# Mutating a minibinder against an archaeal 5'-deoxynucleotidase

The target is the 5'-deoxynucleotidase from Candidatus Bathyarchaeota archaeon.

Target sequence: MRDRVAYIFSHLSTCVNPDNLLDFLALAGRLKAIPRTGWVESGVVDPESVADHSFRTALLAMVLSDSMGLDSCKVMRMALLHDLAEVETGDVTPKQKKENHREIENQAMKTILGGFDDSMRELYWDTWMEYQRKETPEAILVHDADKIEMVLQAYEYQSISQNSKLDRFWHAMVSPMNRKIVDKIKKRRDAL

Starting binder: NEEIRARIAALEVILIYIMIAYNAGDDDGPGDPDDPNDPDKKFLKALYDALWPQLEALKALLQ

This is the structural model for those sequences.
């Protein structure tokens, strides 16, 4: 039994280079130090980081994809990758974005993924491109989870203190599949 | 029931396209929502909100 398990693992793909993996994780870890710009601009004291947002977005996307019978492995991968370019670009608001921002994000992602072998680099790059195209149910779900996480966070900040600068976050639009979740958050807000 | 499911699917596709158009106005990355006072966004939101109750009513017929 143990010899067969060792044989099977010896025929699996090449393992990731540890130095490249650690460089990737250190770069991704910088998200912990990047505050969400929308909260900063709204005067939120001690705002969440991009890493905090990415974690809860991935958690939400996982639950929704499992409940809907979608490809949860792809969905979780996509959600974890979706804000990684912000280590290079920062968390840029719609008003701050320049015309070439998409190209800058794509170049940042190419750099971030550069330490992986070709098969893993292609897998992560294709996942990133699928997210941006918004053409698959998985990509739409992750975009929904991103906006739902933001709306939930705005609710939580408003539950702590009155802040009219948070009103703009309540105009988020998600797909019809997940609108009821946003409506429920709005109902909780109104009960404050 | 086949007719109702087809109408639900068509309406869901329409609402998804409205949502994509609403969110594409500023070529958004992740972060803050777009400006809700943009006239095109106001139109798209009004259309979405008008169609949403029709989708819910169709789904209620399948119980």
């Amino acid at each position: 039994m143990r010899d067969r398990v060792a044989y099977i693992f010896s025929h699996l793909s090449t393992c990731v280079n540890p130095d490249n993996l650690l460089d990737f994780l250190a770069l991704a870890g910088r998200l912990k130090a990047i505050p969400r710009t929308g909260w900063v601009e709204s005067g939120v004291v001690d705002p969440e980081s991009v890493a905090d947002h990415s974690f809860r977005t991935a958690l939400l996307a996982m639950v929704l994809s499992d409940s809907m019978g979608l490809d949860s492995c792809k969905v979780m991968r996509m959600a974890l990758l979706h804000d990684l370019a912000e280590v290079e670009t920062g968390d840029v608001t719609p008003k701050q974005k320049k015309e070439n921002h998409r190209e800058i994000e794509n170049q940042a992602m190419k750099t971030i993924l550069g330490g992986f072998d070709d098969s893993m680099r292609e897998l992560y790059w294709d996942t990133w491109m699928e997210y941006q195209r918004k053409e698959t149910p998985e990509a739409i779900l992750v975009h929904d989870a991103d906006k739902i996480e933001m709306v939930l966070q705005a609710y939580e900040y408003q539950s702590i203190s009155q802040n009219s600068k948070l009103d703009r976050f309540w105009h988020a639009m998600v797909s019809p599949m997940n609108r009821k979740i946003v409506d429920k958050i709005k109902k909780r807000r109104d009960a404050l | 029931n086949e007719e109702i499911r087809a109408r639900i699917a068509a309406l869901e596709v329409i609402l998804i396209y409205i949502m994509i158009a609403y969110n594409a106005g500023d070529d958004d990355g992740p972060g803050d929502p777009d400006d809700p006072n943009d006239p095109d966004k106001k139109f798209l939101k009004a259309l979405y909100d008008a169609l949403w109750p029709q989708l819910e009513a169709l789904k209620a017929l399948l119980q």

Every structure and outcome here is computed, so better and worse reflect predictions, not measured affinities.

## Step 1: Y22W, D28Q

Binder Tyr22 hydrogen-bonds to the target's His171 backbone and rests on Met173, while loop residue Asp28 grazes target Lys97. The variant is predicted to bind worse, so the start remains the baseline. Gln28 reaches target Glu105. Trp22 keeps target Met173 but loses the hydrogen bond, a plausible cost.

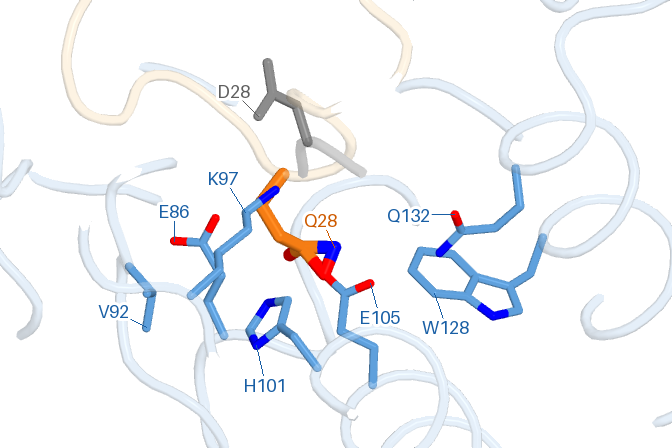
D28Q near target Lys97 and Glu105, with the old binder overlaid on the new pose (old side chain gray, new orange, target blue). The close-ups each come from a single predicted structure, whose polar contacts are dashed; some don't hold up in repeat predictions, and the text doesn't count them.

## Step 2: M19T, D27I

Binder Met19 lies against target Met173, Val174 and Ser175, and Asp27 brushes target Lys97. Predicted affinity is essentially unchanged, and the baseline stays. Thr19 keeps those contacts and hydrogen-bonds to the target's Val174 backbone, while Ile27 meets target Pro94 and His101. These additions bring no evident net benefit.

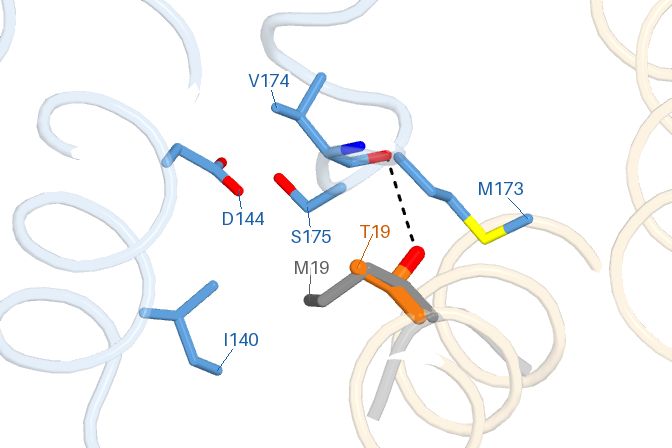
M19T beside target Met173, Val174 and Ser175.

## Step 3: L15M, M19S, D28N

Binder Leu15 touches target Pro176, Met19 covers target Met173 through Ser175, and Asp28 skims target Lys97. The calculation favors this trio, which becomes the baseline.

Met15 retains target Pro176, and Ser19 only target Met173. The pose shifts, bringing binder Ile20 onto target Lys134 and breaking binder Asp32's salt bridge to target Arg168. Neutral Asn28 may sit more comfortably near the target's acidic Asp83, Glu86 and Glu105, though no mutation is isolated.

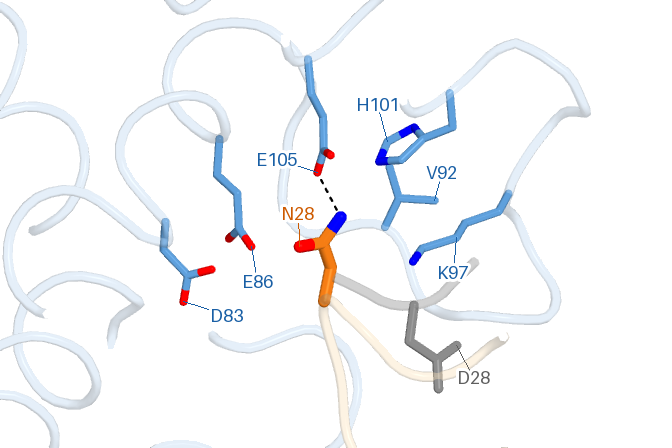
D28N near target Asp83, Glu86 and Glu105, with the old binder overlaid on the new pose.

## Step 4: N28L, Y48N, E56D

Binder Asn28 makes only glancing contacts. On the second helix, Tyr48 touches target Met173 and Arg179 and bonds to the Val174 backbone, while Glu56 pairs with target Lys180. Predicted affinity falls sharply.

Leu28 finds target Lys97 and His101, but Asn48 keeps only target Met173, and the shorter Asp56 loses its partner. Binder Asp49's salt bridge also goes, suggesting that the whole helix loosens its hold.

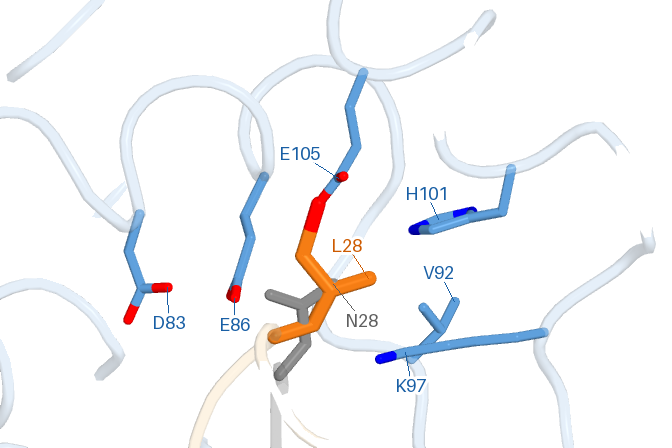
N28L near target Lys97 and His101.

## Step 5: Y22E, P36R

Binder Tyr22 bonds to the target's His171 backbone, whereas Pro36 has no lasting contact. The pair is far inferior by the score. Binder Arg36 reaches target His171, but Glu22 loses the bond and puts a charge against the target's nonpolar Met173, probably a poor exchange.

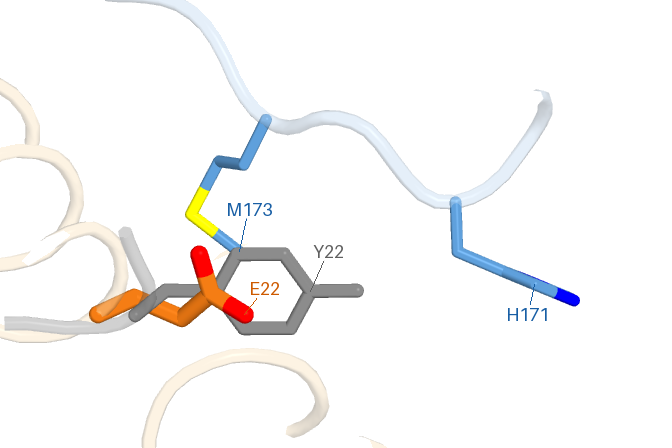
Y22E beside target His171 and Met173.

## Step 6: I20Y, D27A, D34S

Binder Ile20 leans on target Lys134, Asp27 forms a salt bridge with that lysine, and Asp34 has no steady partner. The calculation disfavors the set. Tyr20 bonds to the lysine's backbone, Ala27 only grazes target Lys97, and Ser34 stays free. Losing the salt bridge and binder Asp26's contacts may outweigh the new bond.

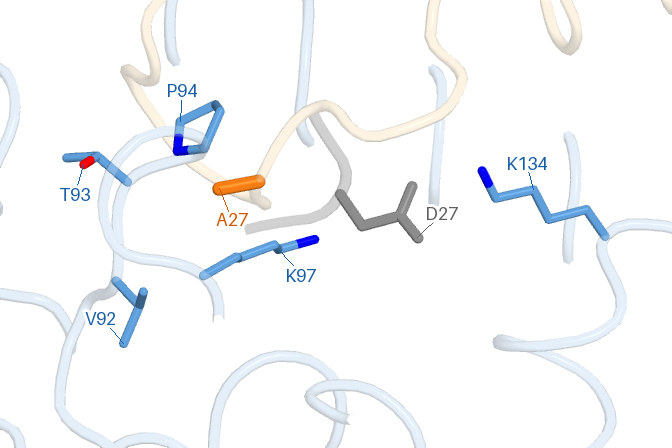
D27A with target Lys97 and Lys134.

## Step 7: D35P, P36R

Neither Asp35 nor Pro36 in the binder's loop touches the target steadily. Predicted affinity rises, and both mutations join the baseline.

Binder Arg36 rests on target His171, which Pro35 brushes, and binder Pro30 gains the target's Arg36 and Trp39. Moving the proline may set a better loop shape. P36R also appeared in step 5, which points suspicion there toward Y22E.

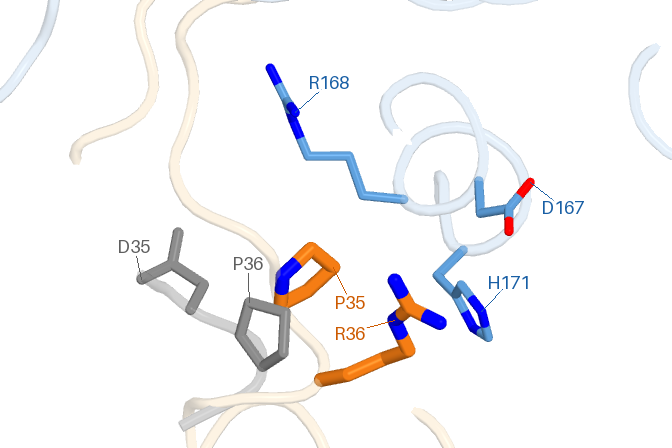
P36R and D35P beside target Asp167, Arg168 and His171.

## Step 8: S19W, D32Y

Binder Ser19 touches target Met173, and Asp32 now pairs with target Lys147. This version is inferior by the score. Trp19 spreads onto target Lys134, Ile140 and His143, and Tyr32 hydrogen-bonds to target Glu41. However, the salt bridge goes, and binder Glu12 and Ile16 lose contacts, perhaps because the bulky indole displaces their helix.

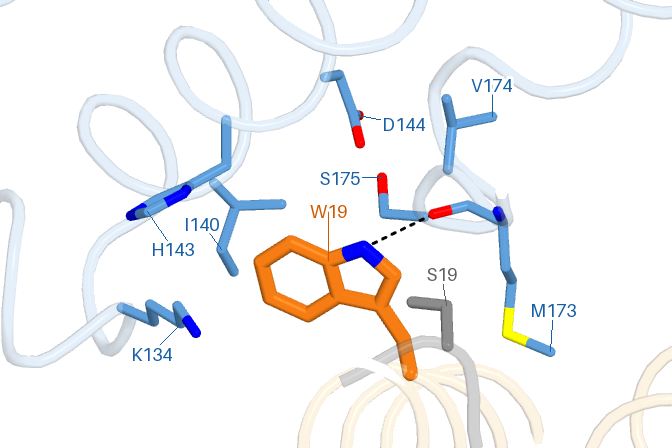
S19W among target Lys134, Ile140, His143 and Met173.

## Step 9: N28Q, D49G

Binder Asn28 now hydrogen-bonds to target His143, and Asp49 forms a salt bridge with target Arg179. Predicted affinity falls. Gln28 moves to target Lys147, and Gly49 has no stable contact. Both lost interactions could matter, as could glycine's tendency to destabilize helices.

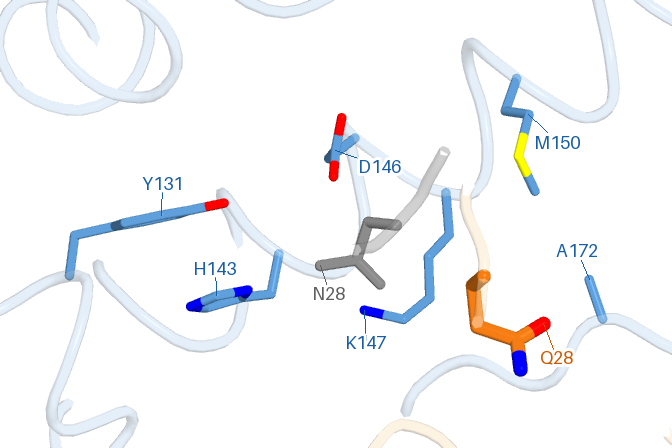
N28Q near target His143, Asp146 and Lys147.

## Step 10: I18N, Y22M, Y48Q

Binder Ile18, Tyr22 and Tyr48 all touch target Met173, and both tyrosines bond to the target backbone. The result is predicted to bind much worse. Asn18 disengages, while Met22 and Gln48 keep target Met173 without those bonds. This probably dismantles a nonpolar cradle along with its polar anchors.

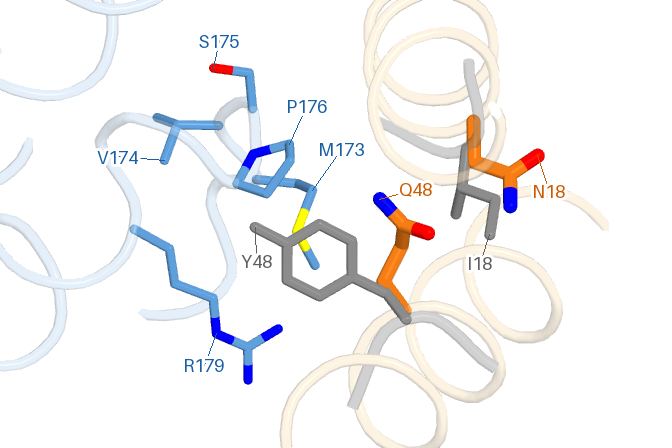
Y48Q and I18N around target Met173, Val174 and Arg179.

## Step 11: I16F, D34G

Binder Ile16 sits on target Pro176 and Met177, and Asp34 lies against target Arg168. The calculation strongly disfavors the pair. Phe16 contacts target Ile140 instead, and Gly34 lets go. The ring may fit poorly beside the proline, and glycine may slacken the loop.

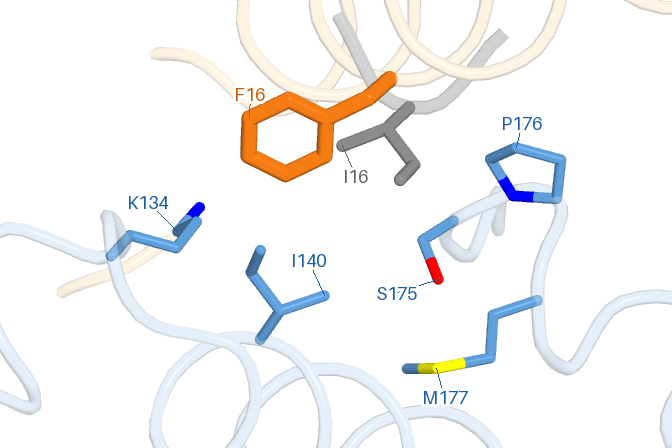
I16F with target Ile140, Pro176 and Met177.

## Step 12: R36M, Y48I, E56Q

Binder Arg36 touches target His171, Tyr48 spans target Met173, Pro176 and Arg179, and Glu56 pairs with target Lys180. The mutant is predicted to bind worse. Met36 preserves its contact, but Ile48 keeps only target Met173, without tyrosine's backbone bond, and neutral Gln56 cannot form the salt bridge. The second helix's losses look responsible.

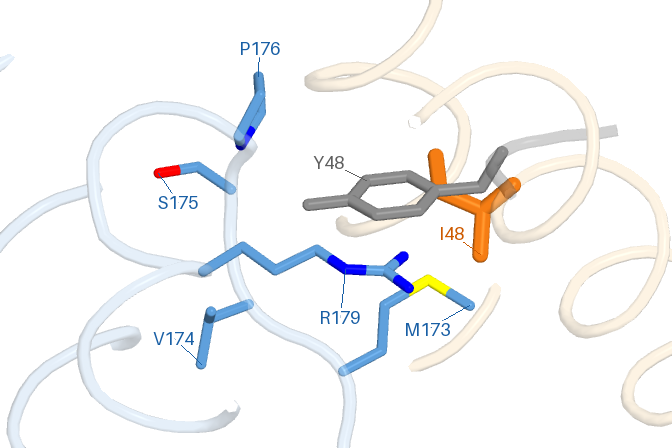
Y48I beside target Met173, Pro176 and Arg179.

## Step 13: N28L, P35N

Binder Asn28 bonds to target His143 and touches Asp146, while Pro35 skims target Arg168 and His171. By the score, the variant is inferior. Leu28 relocates to target Val92 and Lys97, and Asn35 finds no steady partner. The missing hydrogen bond or a floppier loop could explain it.

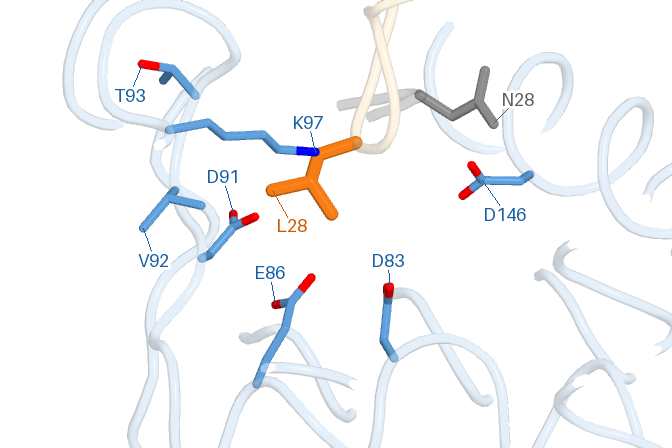
N28L with target Val92, Lys97 and Asp146.

## Step 14: M15V, G31N, W52Q

Binder Met15 and Trp52 share target Pro176, with the indole also covering target Arg179 and Lys180. Binder Gly31 lightly touches target Gly38 and nearby residues. Predicted affinity falls steeply. The binder cannot be placed reliably, so there are no new contacts to interpret, although losing the broad aromatic surface is one possible cause.

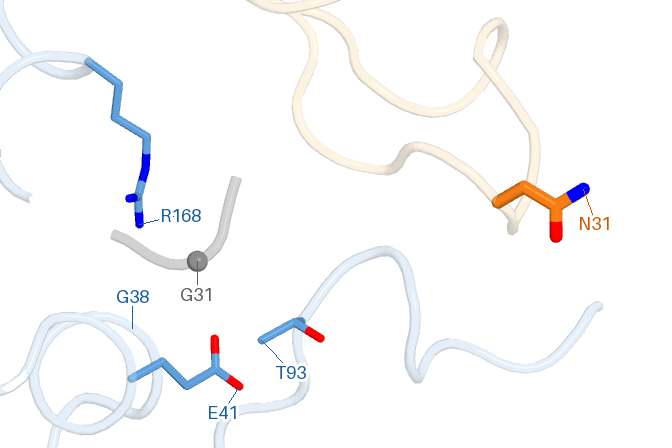
G31N near target Gly38, Glu41 and Arg168, with the variant overlaid on the baseline pose.

## Step 15: M15L, S19T, K45Y

Binder Met15 touches target Pro176. Ser19 and Lys45 contact target Met173, the latter close to the target's positive Lys186. The combination is predicted to bind better and becomes the baseline.

Leu15 keeps the proline contact, and Thr19 bonds to the target's Val174 backbone. Tyr45 covers target His171 and Met173 and hydrogen-bonds to Lys186, probably turning repulsion into attraction. Thr19 made the same bond in step 2 without net gain, which hints at Tyr45 but does not isolate it.

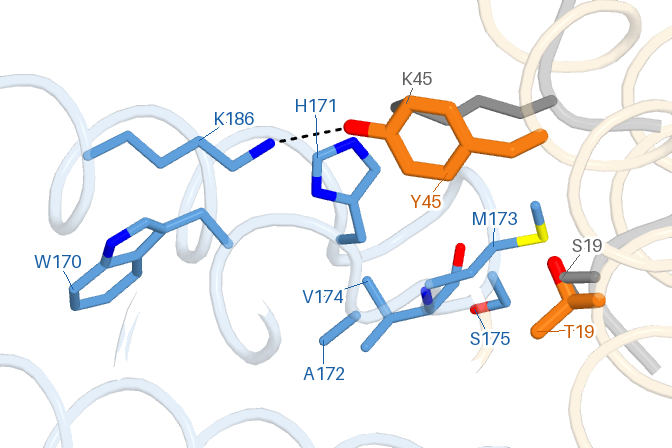
K45Y and S19T with target His171, Met173, Val174 and Lys186.

## Step 16: D32K, W52Y

Binder Asp32 bonds through its backbone to target Arg168, and Trp52 covers target Pro176, Arg179 and Lys180. The pair is disfavored by the calculation. Lys32 touches target Pro94 but approaches the like-charged Lys97, while the smaller Tyr52 misses target Lys180. Repulsion and reduced coverage may both contribute.

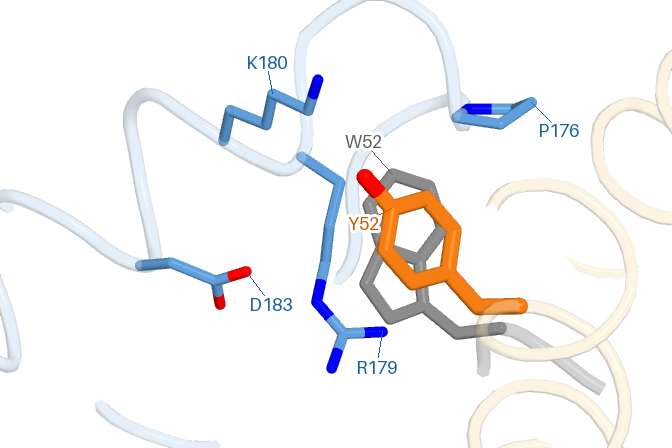
W52Y beside target Pro176, Arg179 and Lys180.

## Step 17: D27Q, Y48H, L55M

Binder Asp27 now lacks a steady partner, Tyr48 bonds to the target's Val174 backbone, and Leu55 grazes target Pro176. Predicted affinity falls a long way.

Gln27 hydrogen-bonds to target His101, Met55 settles on target Pro176, and His48 bonds to target Arg179. These gains apparently cannot replace tyrosine's backbone bond and the contacts lost by binder Glu12 and Gly29.

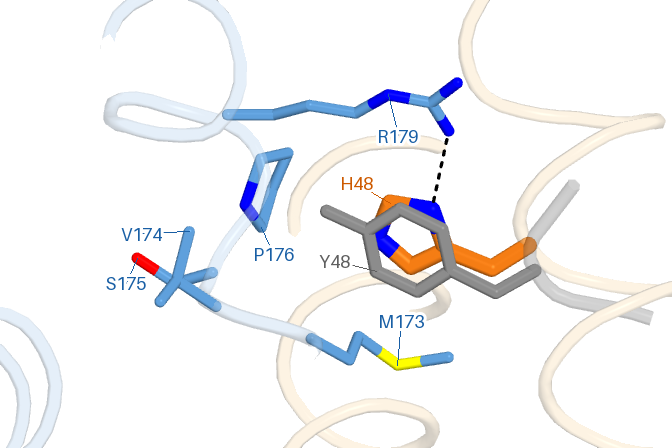
Y48H beside target Met173, Val174 and Arg179.

## What this target wants from a binder

The best design comes from step 15 and is predicted to bind far better than the start. It carries M19T, D28N, D35P, P36R and K45Y, with position 15 back to leucine.

Final binder: NEEIRARIAALEVILIYITIAYNAGDDNGPGDPDPRNDPDKKFLYALYDALWPQLEALKALLQ

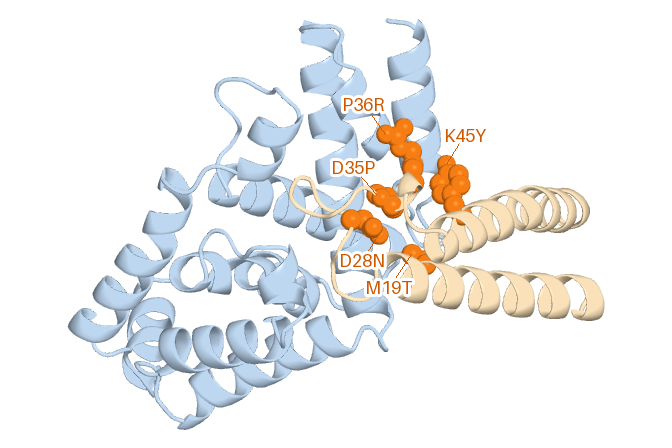
The final complex, with the target pale blue, the binder pale orange and side chains that differ from the start as orange spheres.

The predictions favor enclosing target Met173 and Pro176 in nonpolar surface while hydrogen-bonding to the nearby backbone. On the binder, that means aliphatic residues at 15, 16 and 18, a compact Thr19, tyrosines at 22, 45 and 48, and a broad Trp52. Acidic Asp49 and Glu56 complement target Arg179 and Lys180. The favored loop has Asn28, Pro35 and Arg36, with Pro30 against target Trp39 and backbone bonds to target Arg168.

Because mutations came in groups, single-position lessons remain inferences. Still, every variant replacing binder Tyr22, Tyr48 or Trp52 is disfavored, even with another aromatic ring. The predictions also argue against bulky rings at 16 or 19, breaking the second helix's salt bridges, and placing lysines near the target's own. Extra contacts elsewhere do not appear to compensate for those losses.